Biochemist: The target is a bacterial DUF2071 domain-containing protein: MLDQPDAIAAATRALLAAREKPDRWHVMHQRWEQLLFLHWRWDPEEIQRTLPTGLKVDTFDGSAWLAVVPFFMRGIRPRFFPSLPRISNFLEMNVRTYVRDEQGRHGVWFYSLDCNLPLAVWTARTFFHLPYQHAGMSSTHTDDGVHYTSQREGTDASDTFRYLLEPPHGHAEPGTLEFFLLERYLLFASSPRGLLCGQVHHAPYPMAKAKVESWEATPLTLAGFKHPQRPPDHIIGSPGVNVRIYPLTA

The starting design is an 87-residue minibinder: LLEGFSKKEKLIIDARFLMIQVLMRPNPNNIERVYKLIRKIYRLLALAFSGNFGEAEELLEEIKEQIEEDEEEDEEEERERERERER

Predicted complex (target, then binder):
């Protein structure tokens, strides 16, 4: 009963509503580049058991979805502040699922966000209550694609992704799986004072087919999930978007 | 956290943290105070880039103190609004 037509339509309307530029003061600018979205279908009850009070798992086609998303963070800066190379650029690989709250807002729940800039880890934890983790990370760009490597501090797990994005071919249509997976403009975070909602604003992702030479599901195991022992059920990439970040709300 | 950064860089990073702190609490009743703080942060950046580190450090502390004062005033105003709604 998780994917009744009325439920899909309601989720789609909520996602479209959250896409609108907020009539609020934004606090940060970012650019997300060269994103690889690796998604696995997952048991909704298993995901539900991991979520804090106040969040329900979102499903599409009867499944919850887990993602591993390596990308390049560029130009991160507060509003009214310049971008500076040593503190505004880093790599990020996040692990996430999709959820809704009691108000009917649909968004992202992050299990981890691995990042190779300790200053960014501290900033995100302090001001946004997001589960950033320090990782040793590197990348190589060639005409044949991206070679992306990450190892969470304090672990032996080294993850390598090799992918090439084709030219973008369009945007996700409302009501499709791609829209459900990608067009998420809200996130949730646990704080000592309770559950908070964060909001971003960006243009719809330009979608690009990704030719993936190698991928890793090991990041899911760092989040406490069994290794799926199978390829991702859905793969898509994006050259990226420019992003505004808004203050957290209850 | 700041190991390996120069004095100039540390001042710029501190200014960045102050900017985030200032921007995270916007409301219509304090917007003029927010803009005054933003202008002081720009002055701090100008001092850091010009190498006037003594003046920059003094201004940094002044800005921190003003942020704390403004936050206390905002919290008092919110508590008063809550009490009025409860009556």
């Amino acid at each position: 009963m998780l994917d009744q037509p009325d439920a899909i339509a309601a989720a789609t309307r909520a996602l479209l509503a959250a896409r609108e530029k907020p009539d609020r003061w934004h606090v940060m600018h970012q650019r997300w580049e060269q994103l690889l979205f690796l998604h696995w279908r997952w048991d909704p009850e298993e995901i539900q058991r991991t979520l804090p009070t106040g969040l329900k798992v979102d499903t599409f086609d009867g499944s919850a979805w887990l993602a591993v998303v390596p990308f390049f963070m560029r130009g991160i800066r507060p509003r009214f502040f310049p971008s500076l190379p040593r503190i505004s650029n880093f790599l990020e690989m996040n692990v996430r699922t999709y959820v809704r709250d009691e108000q009917g807002r649909h968004g992202v729940w992050f299990y981890s966000l691995d990042c190779n800039l300790p200053l960014a880890v501290w900033t995100a934890r302090t001001f946004f209550h997001l589960p950033y983790q320090h990782a040793g990370m590197s990348s190589t760009h060639t005409d044949d694609g991206v070679h992306y490597t990450s190892q969470r501090e304090g672990t032996d797990a080294s993850d390598t992704f090799r992918y090439l994005l084709e030219p973008p071919h369009g945007h996700a249509e409302p009501g499709t799986l791609e829209f459900f997976l990608l067009e998420r403009y809200l996130l949730f975070a646990s704080s000592p004072r309770g559950l908070l909602c964060g909001q971003v604003h960006h243009a719809p992702y330009p979608m690009a087919k990704a030719k993936v030479e190698s991928w890793e599901a090991t990041p899911l195991t760092l989040a406490g999930f069994k290794h799926p022992q199978r390829p991702p059920d859905h793969i898509i990439g994006s050259p990226g978007v420019n992003v505004r970040i808004y203050p957290l709300t209850a | 956290l700041l190991e390996g950064f120069s004095k100039k860089e540390k001042l710029i990073i501190d200014a960045r943290f102050l900017m985030i702190q200032v921007l995270m609490r916007p409301n219509p009743n304090n917007i003029e105070r927010v803009y005054k703080l933003i202008r002081k942060i720009y002055r701090l950046l100008a001092l850091a880039f010009s190498g006037n580190f003594g003046e920059a450090e003094e201004l940094l502390e002044e800005i921190k103190e003003q942020i704390e004062e403004d936050e206390e005033e905002d919290e008092e105003e919110e508590r008063e609004r809550e009490r009025e709604r409860e009556r």

Where do they meet?

Structural biologist: Mostly the binder's first two helices lie against the target's loops around Trp25 and from Ile76 to Ser88, and a helical patch including Leu119, Trp122 and Phe127. All structures and binding effects here are computed, not measured. Each variant is compared with the template, the best design so far.

Biochemist: Binder Arg16 hydrogen-bonds to target Ser88 and the backbone of Ile76 and Ile87, and touches Pro78, Phe81 and Ile87. What is predicted for Arg16→Phe?

Structural biologist: Improvement. Phe16 gives up those hydrogen bonds but lies among target Arg77, Pro78, Phe81, Leu84 and Ile87. This largely nonpolar pocket probably suits a ring better than a charge that must shed water. The variant becomes the template.

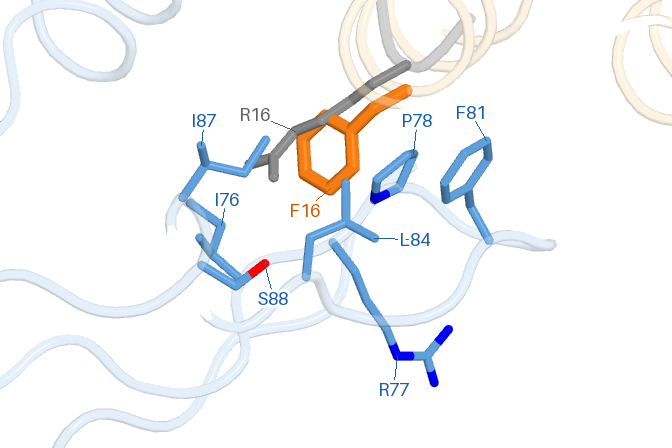
Arg16→Phe among target Pro78, Phe81, Leu84 and Ile87, with the old side chain gray, the new one orange and target residues blue. Only one of the repeated predictions is pictured each time, with dashes for its possible hydrogen bonds; some don't hold up in repeat predictions, and the text doesn't count them.

Biochemist: Binder Ile31 touches target Trp25, and binder Leu45 touches Phe81. Do Ile31→Met and Leu45→Ala together raise predicted affinity?

Structural biologist: No, it is about unchanged, so the template stays. Met31 still meets Trp25, while Ala45 only grazes Phe81. Binder Ile41 now reaches that ring, which may compensate.

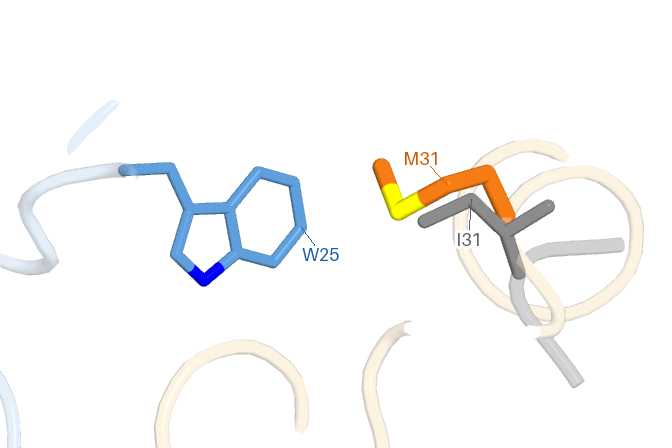
Ile31→Met beside target Trp25.

Biochemist: Binder Leu1 rests on target Pro118, Leu119 and Trp122. What would you expect Leu1→Met to do to binding?

Structural biologist: Probably nothing, and it is not kept. Met1 retains Pro118 and Leu119 but loses Trp122, a contact that seems dispensable at this end of the chain.

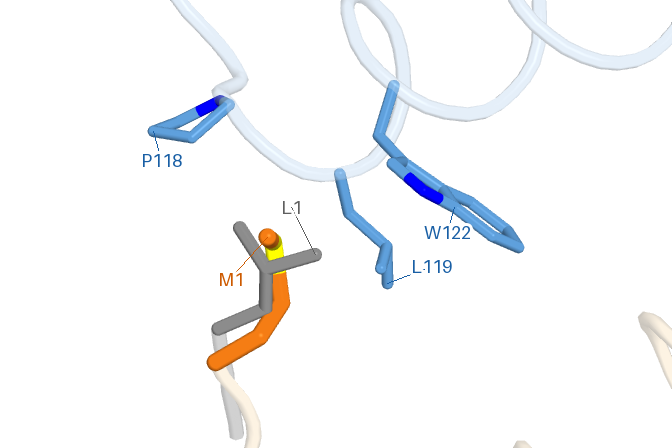
Leu1→Met near target Pro118, Leu119 and Trp122.

Biochemist: Binder Ile13 contacts target Ile87. True or false: the Ile13→Leu variant and the template are predicted to bind about equally?

Structural biologist: True, so Ile13 remains. Leucine touches Ile87 too, and the two isomers presumably offer similar greasy surfaces.

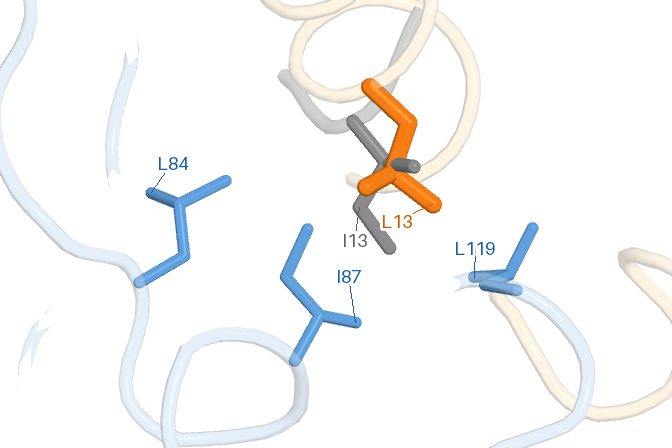
Ile13→Leu with target Leu84, Ile87 and Leu119.

Biochemist: Back to binder Phe16, among target Arg77, Pro78, Phe81, Leu84 and Ile87. Does Phe16→Asp sort as stronger, weaker or no change?

Structural biologist: A weaker binder, by prediction, so Phe16 stays. Of those contacts, aspartate keeps only Pro78 and Phe81. It likely underfills the pocket and puts charge against nonpolar groups. Both charged residues tried here fare worse than the ring.

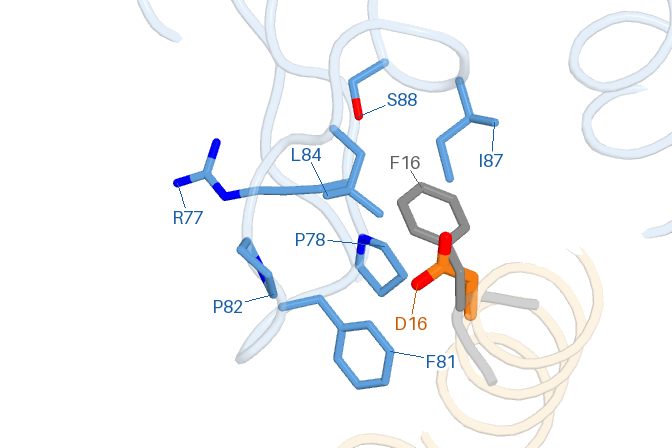
Phe16→Asp with target Arg77, Pro78, Phe81, Leu84 and Ile87.

Biochemist: Binder Ala15 sits against target Phe81. How would you sum up Ala15→Leu?

Structural biologist: A steep decline in predicted binding, and it is discarded. Leu15 still touches Phe81, so the contacts alone don't explain the drop. One possibility is that the larger side chain crowds the ring and disturbs how the helix sits.

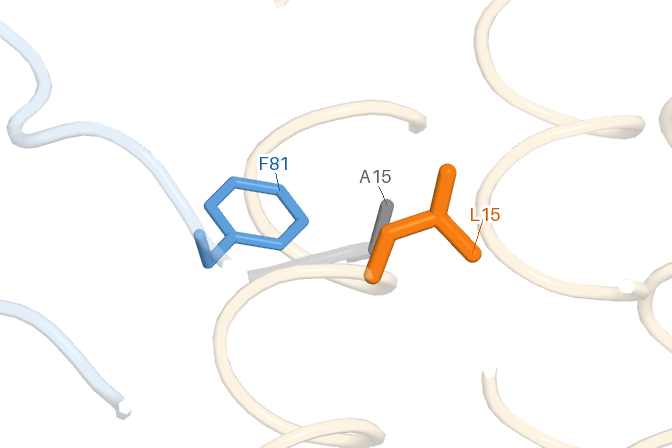
Ala15→Leu against target Phe81.

Biochemist: Binder Ile12 touches target Leu84, and binder Leu23 touches Trp25, Val27, Arg79 and Phe80. Do Ile12→Met and Leu23→Asn together bring a gain in affinity?

Structural biologist: Yes, predicted affinity improves, and both enter the template. Met12 stays on Leu84. Asn23 keeps Val27, loses Phe80, and hydrogen-bonds to Trp25 and the Arg79 backbone. Binder Ile13 also picks up Leu119, and Ile41 picks up Phe81. Satisfying polar groups within a greasy surface could explain the gain, but neither replacement is tried alone, so neither can take the credit.

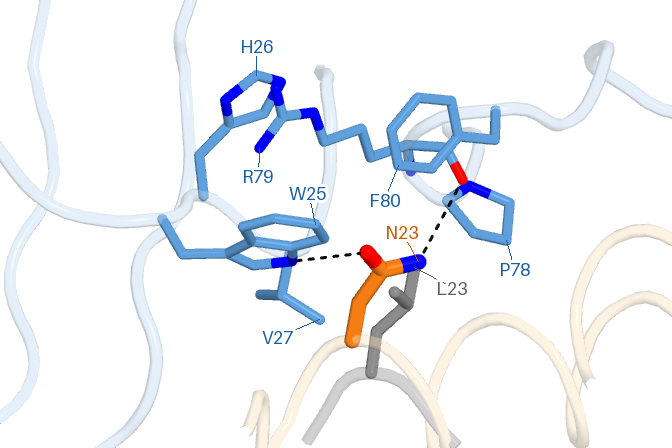
Leu23→Asn with target Trp25, Val27, Arg79 and Phe80.

Biochemist: Binder Leu45 touches target Phe81, while binder Asp70, in the third helix, has no lasting target contact. What should Leu45→Tyr with Asp70→Asn do to binding?

Structural biologist: Next to nothing in the prediction, and neither is kept. Tyr45 meets the same ring, and Asn70 likewise has no steady partner, so the interface apparently gains little.

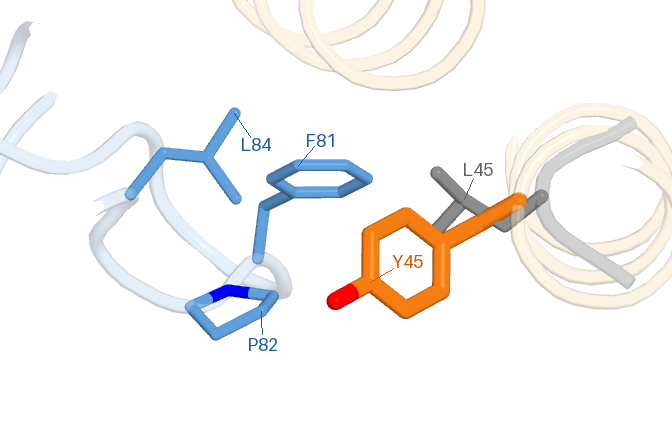
Leu45→Tyr near target Phe81, Pro82 and Leu84.

Biochemist: Binder Tyr42 leans on target Phe80 and hydrogen-bonds to its backbone. Suppose I claim that Tyr42→Gln binds about as well as the template.

Structural biologist: False; the variant is predicted to bind better and becomes the template. Gln42 keeps the hydrogen bond without the ring contact. Binder Asn23 and Ile38 gain packing against Trp25, and Leu45 reaches Pro82. A slimmer side chain may let the second helix settle more snugly.

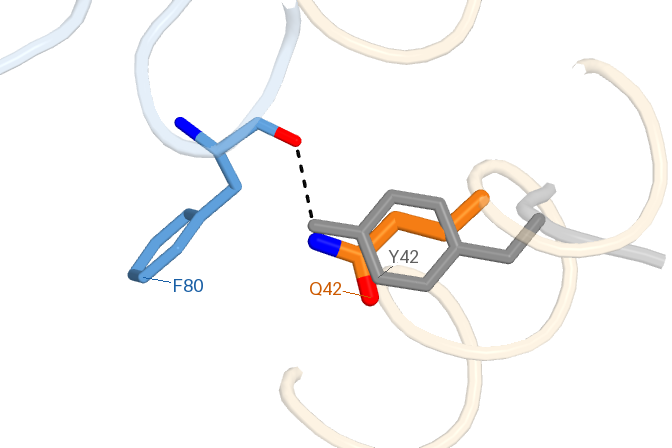
Tyr42→Gln beside target Phe80.

Biochemist: Binder Ile63, in the third helix, has no persistent target contact. Is Ile63→Val stronger, weaker or unchanged?

Structural biologist: Unchanged in the model, so Ile63 stays. Valine makes no steady contact either, and losing one carbon away from the interface probably matters little.

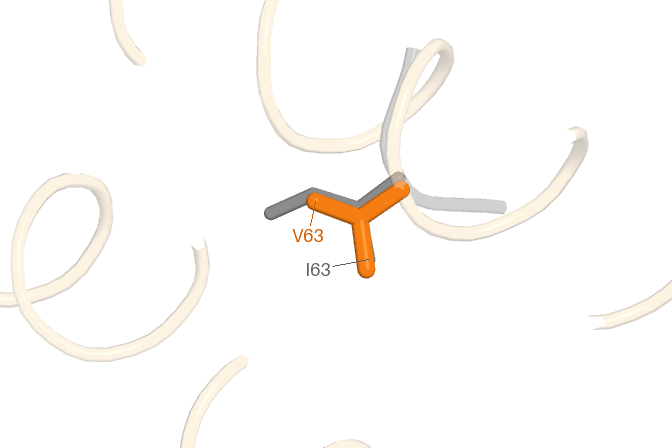
Ile63→Val, with no target residue near enough to draw.

Biochemist: Binder Leu45 now touches both Phe81 and Pro82 of the target. What is the predicted effect of Leu45→Tyr alone?

Structural biologist: None, and leucine stays. Tyrosine keeps both partners, while binder Ile13 loses Leu119. Given the earlier alanine variant, this position seems tolerant of size.

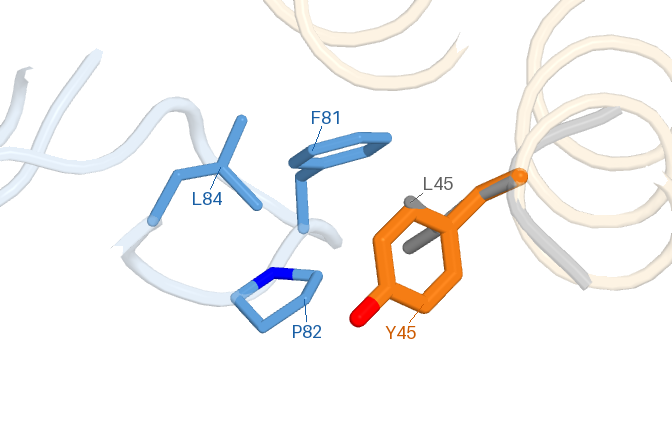
Leu45→Tyr with target Phe81, Pro82 and Leu84.

Biochemist: Binder Phe5 lies against target Arg86, Ile87 and Leu119. Does Phe5→Tyr increase affinity?

Structural biologist: No, predicted affinity is about level, so it isn't adopted. All three contacts persist, and the added hydroxyl appears to find no hydrogen-bond partner on the target.

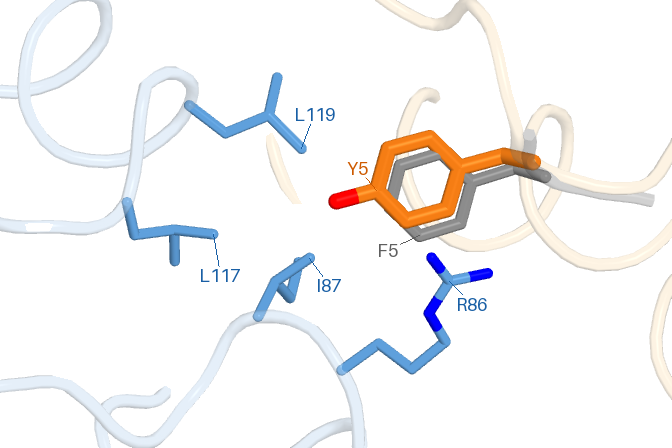
Phe5→Tyr among target Arg86, Ile87, Leu117 and Leu119.

Biochemist: Binder Gln21 touches target Phe127. What do you expect of Gln21→Arg?

Structural biologist: Probably no effect on binding, and the template stands. Arg21 also touches Phe127. Arginine can interact favorably with aromatic rings, but its charge seems to add nothing here.

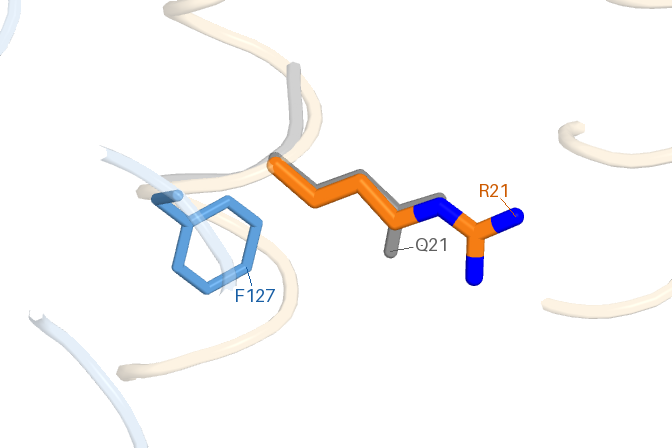
Gln21→Arg beside target Phe127.

Biochemist: Binder Ile31 contacts target Trp25. Ile31→Leu leaves binding about equal: true or false?

Structural biologist: True, as predicted, so Ile31 stays. Leucine meets Trp25 just as isoleucine and methionine do, suggesting that nonpolar character matters more than exact shape.

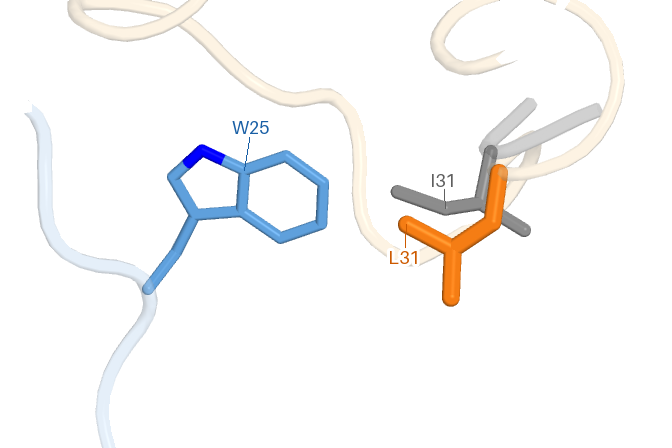
Ile31→Leu against target Trp25.

Biochemist: Binder Tyr35 also rests on target Trp25. Which bin for Tyr35→Phe: stronger, weaker or no change?

Structural biologist: No predicted change, and it is not carried forward. Phe35 keeps Trp25 and adds Phe80, yet the extra contact brings no evident benefit. The hydroxyl seems unimportant.

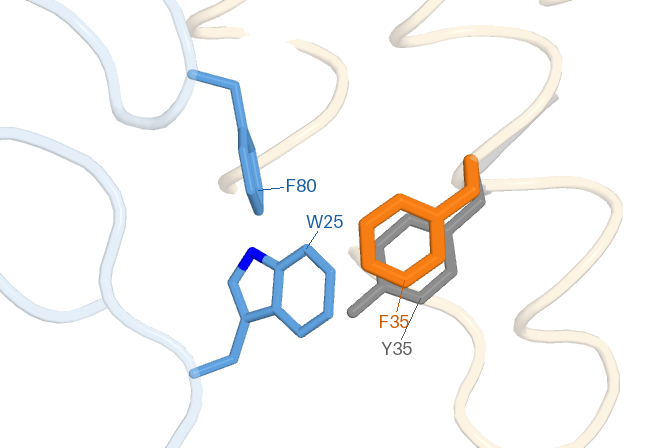
Tyr35→Phe with target Trp25 and Phe80.

Biochemist: Which design comes out best overall?

Structural biologist: The one carrying Ile12→Met, Arg16→Phe, Leu23→Asn and Tyr42→Gln. Its modelled interface is confident, and it is predicted to bind far better than the starting design.

Its sequence is: LLEGFSKKEKLMIDAFFLMIQVNMRPNPNNIERVYKLIRKIQRLLALAFSGNFGEAEELLEEIKEQIEEDEEEDEEEERERERERER

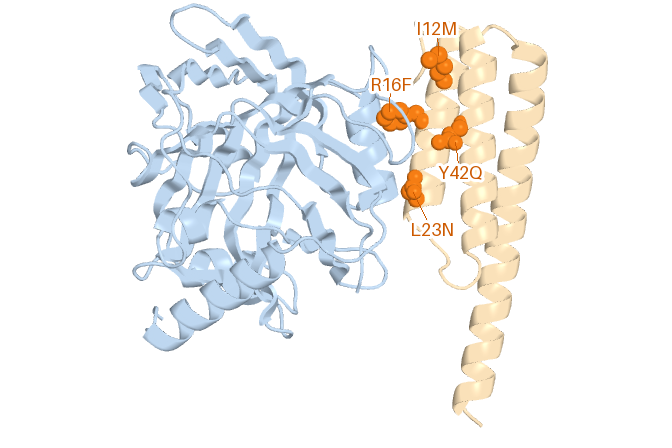
The final complex, with the target pale blue, the binder pale orange and side chains that differ from the start as orange spheres.

Biochemist: So what does this target want from a binder?

Structural biologist: The predictions favor a broad nonpolar face with a few well-placed polar groups. On the binder, that means an aromatic ring at 16 in the pocket around target Pro78, Phe81, Leu84 and Ile87, a small residue at 15, and glutamine at 42 bonding to the Phe80 backbone. Asn23, bonding to Trp25 and the Arg79 backbone, is favored together with Met12.

Binder Phe17, Met19, Ile20 and Met24 supply much of the remaining nonpolar contact, and Glu9 forms a salt bridge with target Arg86, though none of these is varied. Nonpolar side chains at 31, 34, 35 and 38 cover target Trp25. Positions 1, 5, 13, 21, 31, 35 and 45 tolerate the replacements tried without gaining from them. The models argue against charge at 16, a tyrosine ring at 42 and, most sharply, leucine's bulk at 15.